# Mutational analysis of a minibinder against a DUF1176 protein

The target is a DUF1176 domain-containing protein from Enterobacteriaceae.

Target sequence: MASAETAQSPLGREELNDLMDYGNERMTNSHCSLDPFRREIRVTALTDDKVLLMTSCESGAYNTVWLAWLVSRQRPYVAHQVRLTLPFQPPGEAPREIELINASYDDRRHELVTLDKGRGAGDCGIQTRWRFDGQRFSLSRYAQQPTCDNWQGPDAWPTLWITR

Starting binder sequence: GDEAALDKIERSAAQAQELFERYGDKTGNIFMEIIFNGYLEYPNNSRKFVETRLRYLEEQRDRLGEEAYRAFRAEAESLR

This is the structural model for those sequences.
Amino acid sequence: MASAETAQSPLGREELNDLMDYGNERMTNSHCSLDPFRREIRVTALTDDKVLLMTSCESGAYNTVWLAWLVSRQRPYVAHQVRLTLPFQPPGEAPREIELINASYDDRRHELVTLDKGRGAGDCGIQTRWRFDGQRFSLSRYAQQPTCDNWQGPDAWPTLWITR
Amino acid sequence: GDEAALDKIERSAAQAQELFERYGDKTGNIFMEIIFNGYLEYPNNSRKFVETRLRYLEEQRDRLGEEAYRAFRAEAESLR
Repeated sequence: MASAETAQSPLGREELNDLMDYGNERMTNSHCSLDPFRREIRVTALTDDKVLLMTSCESGAYNTVWLAWLVSRQRPYVAHQVRLTLPFQPPGEAPREIELINASYDDRRHELVTLDKGRGAGDCGIQTRWRFDGQRFSLSRYAQQPTCDNWQGPDAWPTLWITR
Repeated sequence: GDEAALDKIERSAAQAQELFERYGDKTGNIFMEIIFNGYLEYPNNSRKFVETRLRYLEEQRDRLGEEAYRAFRAEAESLR
């Protein structure tokens, strides 16, 4: 993991193009409800060695499910699918594996963020944050707002888990 | 929601990793069930949140063992 004082090497244009082409191959080989022509690909530098490659996979009215991989920046590309597993059992026999709903990467905090909206306004639902340590993502924050009537975004929702 | 309730929920959650390390995964999961159930019933009322988690704690006492039970009870009492 690059320190806050040391800039990571940004993706060069040709490097980005190569990774986008590789991303199209991964996307085409994935089982998703969106047709490949409708899918979006995002490539984000995580470290000098790794990028986060994401592709949209399913779309609803206000929630998009993504697939994600950690991919080496050097050829031959080695990809490992990102799976987000809660360290606790959520209530109601819900699975511990979290879907990458509305997934994005927060560069400043080095965190992969998911946001499962309860409605289109985005003022209720579940937000998870997963800190990248250079090798893997680990849960750093789990926040939930079960009622959809306060018009406040995820930063204002109650936190039910924090890892330091 | 109620700022006081949110603060109490967040303070309870802030030690989650320490609880799992200290008491193990089984006991840690019981604690998280207690927190989640109290929150899901009373997300906007800090007094009822604390009262409800104390009730669930008593229901789970046999699963926890006395050391974990006393620690979890003391932490809940500190939130009253």

All structures and binding effects here are model predictions, and experiments might show something different.

## The interhelical loop and the first helix

The first mutant carries Pro43Tyr, in a binder loop where the proline rests against target Pro146. It underperforms the starting design in silico by a wide margin. No reliable bound pose emerges, so the cause is uncertain, but the loop may need proline's rigidity or lack room for tyrosine.

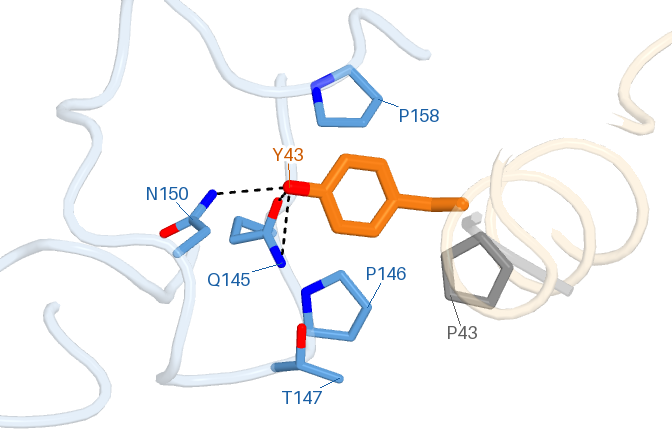
Pro43Tyr near target Pro146 and Thr147, with the old side chain in gray, the new one in orange and target residues in blue. Dashes in these pictures mark polar contacts in a single prediction; the text counts only contacts that most of the models share.

Phe20His changes a ring in the binder's first helix that lies against target Phe88 and Trp161. Computed binding goes up sharply, and this mutant becomes the best design so far. His20 keeps both aromatic contacts and adds a hydrogen bond to the backbone of target Pro87, while binder Glu21 gains contact with target Trp161. Histidine probably suits the site because it combines a flat packing surface with polar nitrogens.

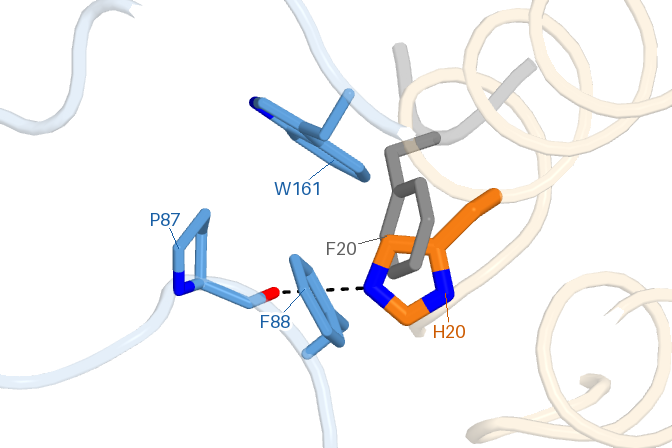
Phe20His beside target Pro87, Phe88 and Trp161, with the old binder overlaid on the new pose.

Gln17Glu and His20Val are next made together. Binder Gln17 touches target Trp161 and hydrogen-bonds to the Ile162 backbone, and His20 makes the contacts just described. The pair is predicted to impair binding severely, leaving no dependable pose. Valine lacks histidine's ring and polar atoms, and glutamate cannot donate a hydrogen bond as glutamine does, so either could be responsible.

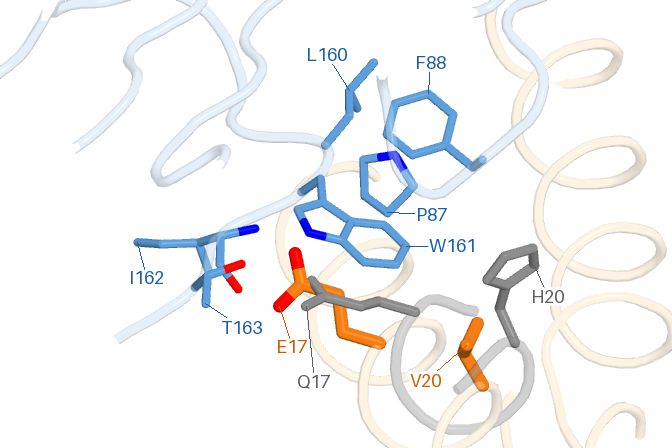
Gln17Glu and His20Val overlaid on the earlier pose, near target Pro87, Phe88, Trp161 and Ile162.

## Where the two helices face the target's loops

Glu33Gln neutralizes a residue of the binder's second helix that has no lasting contact with the target. Against the best design so far, computed binding goes down steeply. Gln33 hydrogen-bonds to the backbone of target Gln89, but packing is lost between binder Glu10 and target Thr159, and between binder Phe36 and target Tyr142. The new bond may come at the cost of a poorer fit elsewhere in this particular design.

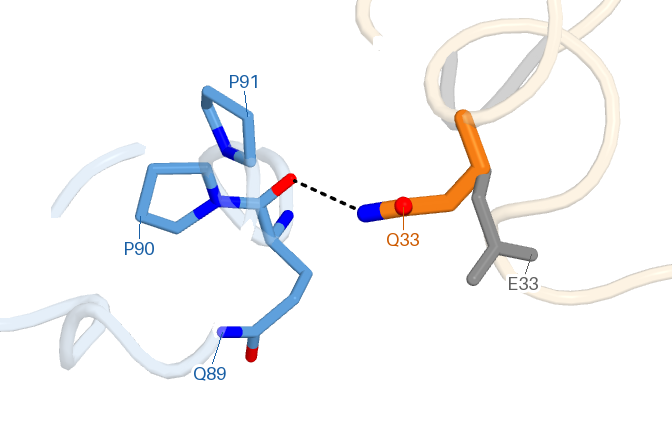
Glu33Gln alongside target Gln89, Pro90 and Pro91.

Another mutant pairs Glu10Asn with Phe36Tyr. Binder Glu10 lies against target Pro158 and Thr159, bonding to the latter's backbone, while Phe36 sits among target Phe88, Pro91, Tyr142 and Leu160. The combination is expected to hurt greatly. The binder cannot be placed with any certainty; asparagine may be too short to reach its partner, or the added hydroxyl may disturb a largely nonpolar patch.

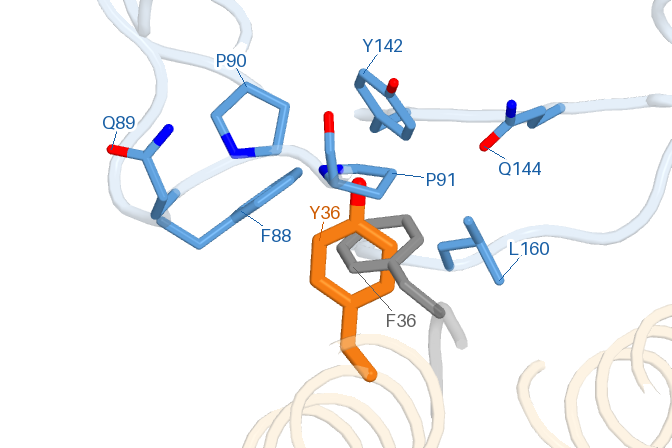
Phe36Tyr among target Phe88, Pro91, Tyr142 and Leu160.

Glu10Lys and Gln17Glu alter the binder side chains that bond to the backbone of target Thr159 and Ile162, respectively. This mutant underperforms badly in silico and has no well-defined binding position. Disrupting those hydrogen bonds is a plausible cause, although the two mutations cannot be judged separately.

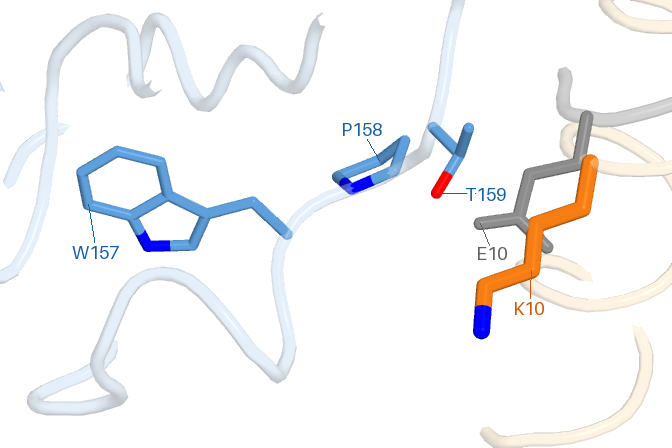
Glu10Lys overlaid on the earlier pose, next to target Trp157, Pro158 and Thr159.

Gln17Glu is then combined with Phe36Leu, Thr52Phe and Tyr56Phe. Binder Gln17 meets target Trp161 and Ile162, and Phe36 covers the patch around target Phe88, whereas Thr52 and Tyr56, in the binder's third helix, make no regular contact. The set is predicted to be very harmful. With no trustworthy pose, suspicion falls on the two interface mutations, but an effect on the binder's fold cannot be excluded.

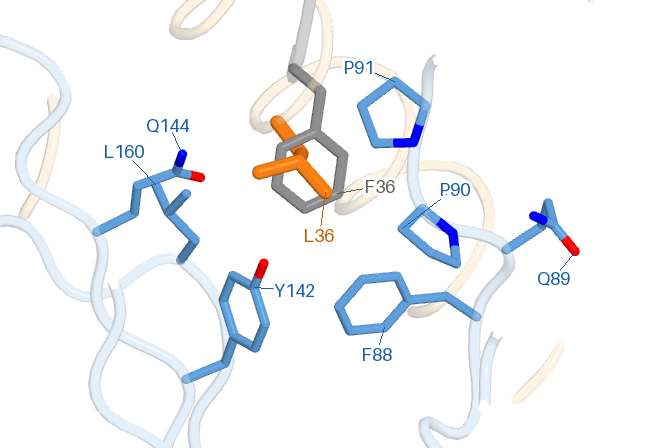
Phe36Leu facing target Phe88, Pro91, Tyr142 and Leu160.

A related mutant carries Lys8Arg, Gln17Glu, His20Val and Phe36Leu. Binder Lys8 has no consistent partner, while the other three between them cover target Phe88, Trp161 and their neighbours. Computed binding falls far below that of the best design so far, which still carries only Phe20His. Again no clear pose forms. Every mutant containing Gln17Glu has fared poorly, yet none tests it alone.

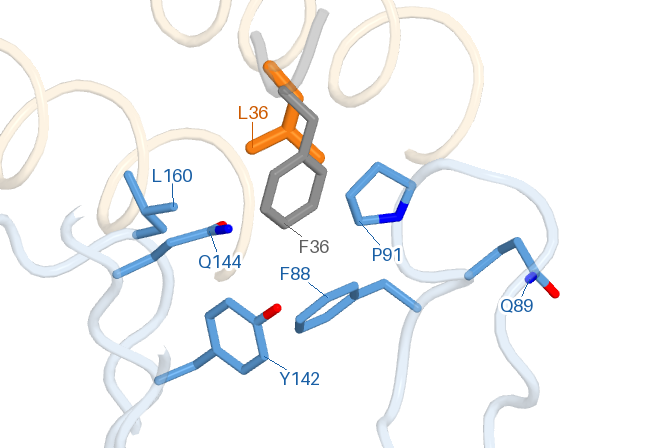
Phe36Leu overlaid on the earlier pose, near target Phe88, Pro91 and Leu160.

## The edges near target Gln89 and Pro158

Asn29Ser shortens a residue in the binder's second helix that touches target Gln89 and hydrogen-bonds to its backbone. The mutation is predicted to be harmless, with binding about unchanged, and is not adopted at this step. Serine preserves both interactions, and binder Asp25 gains a salt bridge to target Arg96. That gain may be offset by packing lost at binder Glu10, His20 and Glu21.

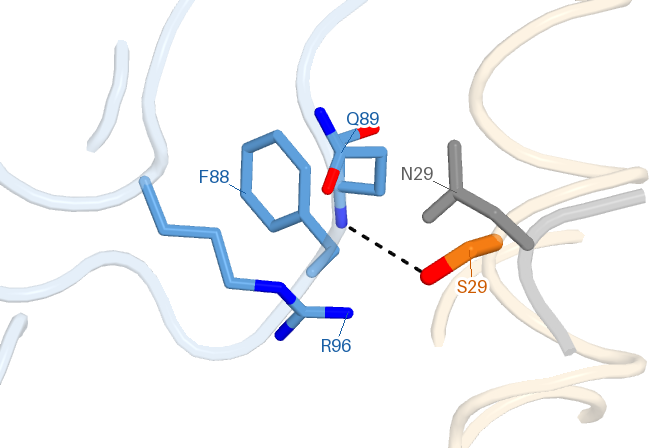
Asn29Ser near target Phe88, Gln89 and Arg96.

The next mutant joins Asn29Ser, at the contact with target Gln89, to Leu6Lys, which replaces a first-helix leucine resting on target Pro158. It outperforms the best design so far in silico, and both mutations are carried forward. Lys6 still touches Pro158 and adds a hydrogen bond to the backbone of target Ala156. Binder Ser29 and Asp25 both engage target Arg96, although binder His20, Glu21 and Leu40 lose some packing. Since Asn29Ser alone is neutral, lysine probably makes the difference, perhaps in concert with the serine: its hydrocarbon stem can pack like leucine while its amine reaches the backbone.

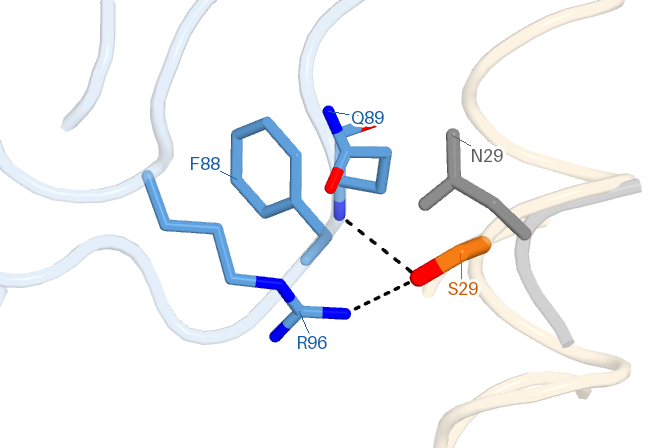
Asn29Ser in the double mutant, with target Phe88, Gln89 and Arg96.

Glu33Gln is now made in this new background, where binder Glu33 still lacks a stable partner. Computed binding holds about level, and the mutation is not retained. Gln33 lies against target Pro90 and Pro91 and bonds to the Pro90 backbone, while binder Ile9 loses contact with target Pro158 and Leu160. These changes may cancel, and the contrast with the earlier result suggests that the effect of Gln33 depends on the rest of the binder.

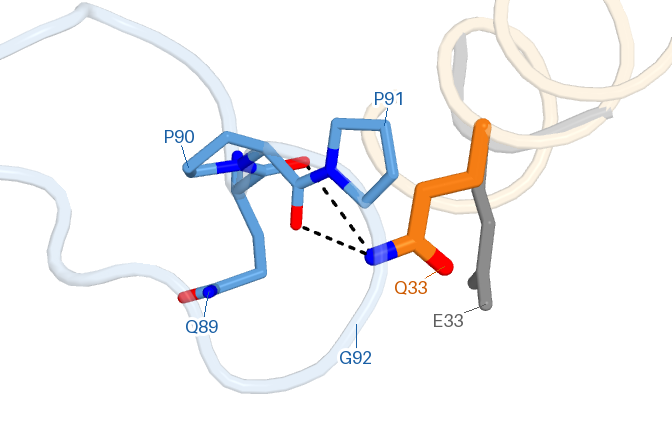
Glu33Gln beside target Gln89, Pro90, Pro91 and Gly92.

Asp25Ile and Pro43Ala replace the binder's salt-bridge partner for target Arg96 and the proline touching target Pro146 and Thr147. Together they are predicted to impair binding greatly. Neither new residue keeps a lasting contact, binder Ser29 loses its bond to Arg96, and binder Ile9 loses its packing. Giving up two separate points of attachment likely explains the drop, though the share of each is unknown.

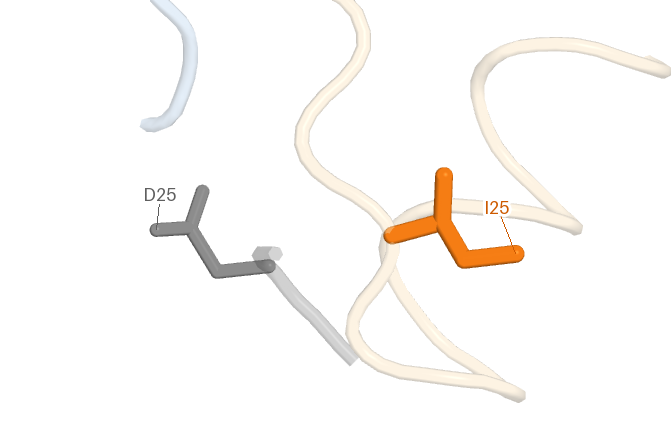
Asp25Ile with the old binder overlaid on the new pose and no target residue near enough to be drawn.

## The hydrophobic patch and its polar surroundings

Ala5Leu, Ile9Val, Glu33Gln and Phe36Ile arrive in one mutant. Binder Ala5 and Glu33 have no persistent contacts, Ile9 touches target Pro158 and Leu160, and Phe36 meets target Phe88, Pro91, Tyr142 and Leu160. The combination is predicted to improve binding and becomes the best design so far.

Ile36 retains only target Phe88 and Pro91, Val9 merely grazes its partners, and Leu5 makes no steady contact. Gln33 bonds to the backbone of target Gln89 and lies against Pro90 and Pro91, and binder Asn37 also reaches Pro91. Binder Ser29 loses its bond to target Arg96, and binder Tyr39 loses some packing. A closer fit to the target loop from Gln89 to Pro91 may outweigh these losses, but no single mutation can be credited.

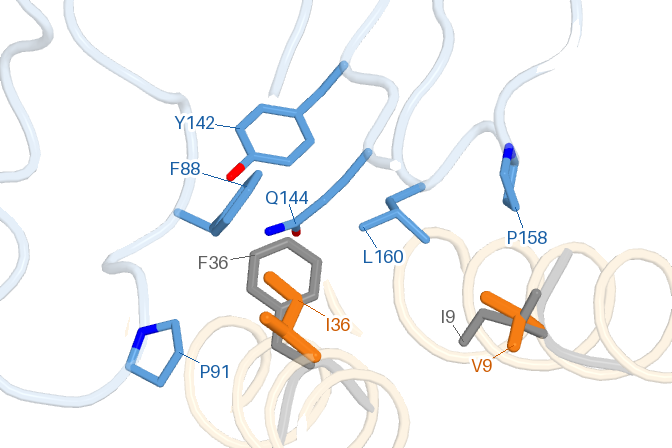
Phe36Ile and Ile9Val with target Phe88, Pro91, Pro158 and Leu160.

Lys6Asn, Glu10Asn, His20Gln and Tyr39Trp each replace a binder residue that hydrogen-bonds to the target backbone, at Ala156, Thr159, Pro87 and Gln144, respectively. Computed binding goes down drastically, and no credible pose remains. All four replacements can form hydrogen bonds, which suggests that reach and geometry matter in at least some of these positions.

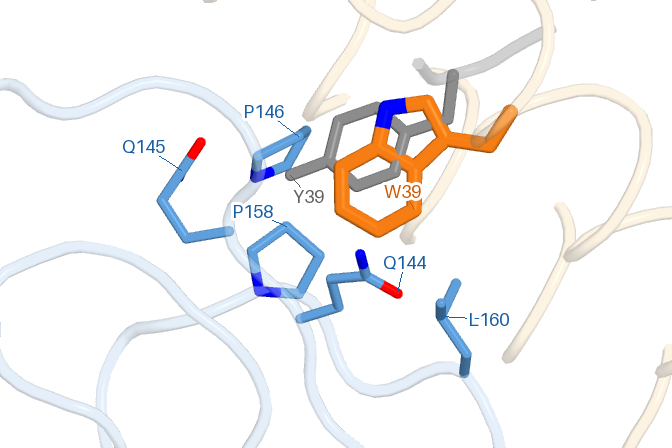
Tyr39Trp near target Gln144, Pro146, Pro158 and Leu160.

A further mutant combines Glu10Thr, Ala13Ser, Ile36Gln and Leu40Arg. On the target, Glu10 contacts Pro158 and Thr159, Ala13 touches Leu160, Ile36 covers Phe88 and Pro91, and Leu40 meets Pro146. These mutations are expected to hurt substantially. Thr10 keeps the backbone bond, and Ser13 and Arg40 keep their partners, but Gln36 shifts to target Gln144 and Leu160. Binder Gln33 and Asn37 also lose contacts with the target loop from Gln89 to Pro91. A weaker hold on that loop is a likely cause, possibly because position 36 becomes polar.

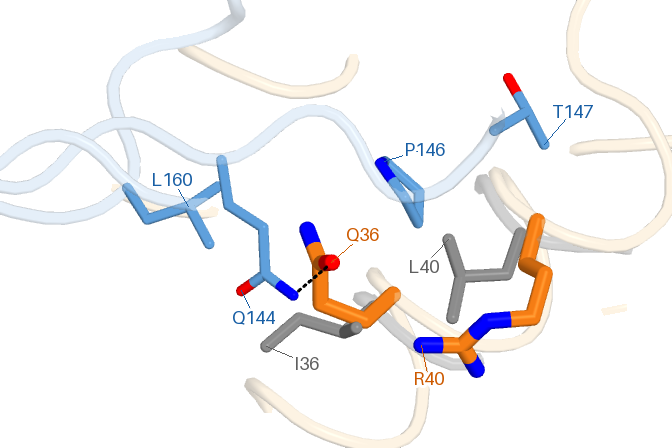
Ile36Gln and Leu40Arg near target Gln144, Pro146 and Leu160, with the old binder overlaid on the new pose.

Lys6Tyr, Gln17Arg, Asp25Gln and Asn44His are also made together. Binder Lys6 and Gln17 bond to the backbone of target Ala156 and Ile162, Asp25 pairs with target Arg96, and Asn44 just brushes target Thr147. In silico, the mutant greatly underperforms the best design so far. Tyr6 and Arg17 keep their packing but lose the backbone bonds, and Gln25 reduces the salt bridge to a hydrogen bond. His44 finds no stable partner, and binder Pro43 leaves target Pro146. The accumulated loss of polar interactions probably contributes.

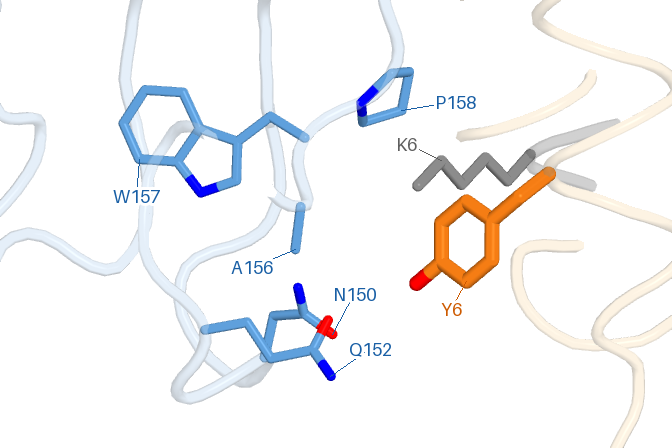
Lys6Tyr next to target Ala156, Trp157 and Pro158.

## The whole interface

The best design overall carries Ala5Leu, Leu6Lys, Ile9Val, Phe20His, Asn29Ser, Glu33Gln and Phe36Ile. It far outperforms the starting design in silico, and its modelled interface is well defined.

Final binder sequence: GDEALKDKVERSAAQAQELHERYGDKTGSIFMQIIINGYLEYPNNSRKFVETRLRYLEEQRDRLGEEAYRAFRAEAESLR

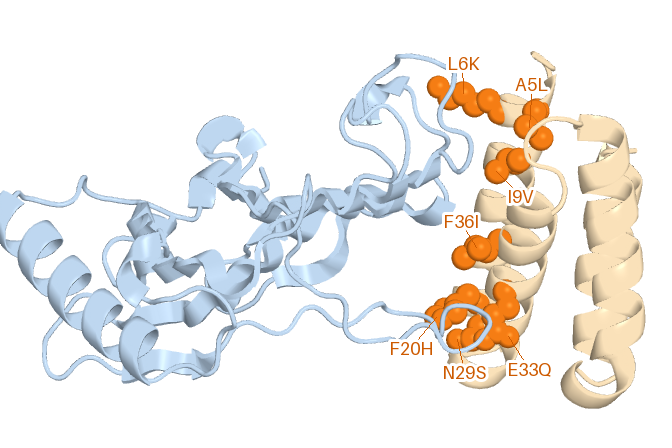
The final complex, with the target in pale blue, the binder in pale orange and side chains that differ from the start as orange spheres.

The predictions favor a binder that covers the target's prolines and aromatic rings while hydrogen-bonding to the backbone beside them. The clearest case is binder His20, a polar ring bridging target Trp161 and Pro87, followed by Lys6, a long donor spanning target Pro158 and Ala156. Binder Glu10, Gln17 and Tyr39 follow the same pattern, although they are changed only in combination. Position 29 accepts either serine or asparagine against target Gln89, and an acid at position 25 complements target Arg96.

Nonpolar contact comes from binder Met32 and Ile36 around target Phe88, Ala13 on target Leu160, and Leu40 and Pro43 on target Pro146. Gln33 fits the loop at target Pro90, but its value depends on context. The predictions argue against tyrosine in place of Pro43 and, less certainly, against adding polar groups at position 36, removing the charge at position 25, or replacing the backbone-bonding residues with side chains that cannot make the same bonds.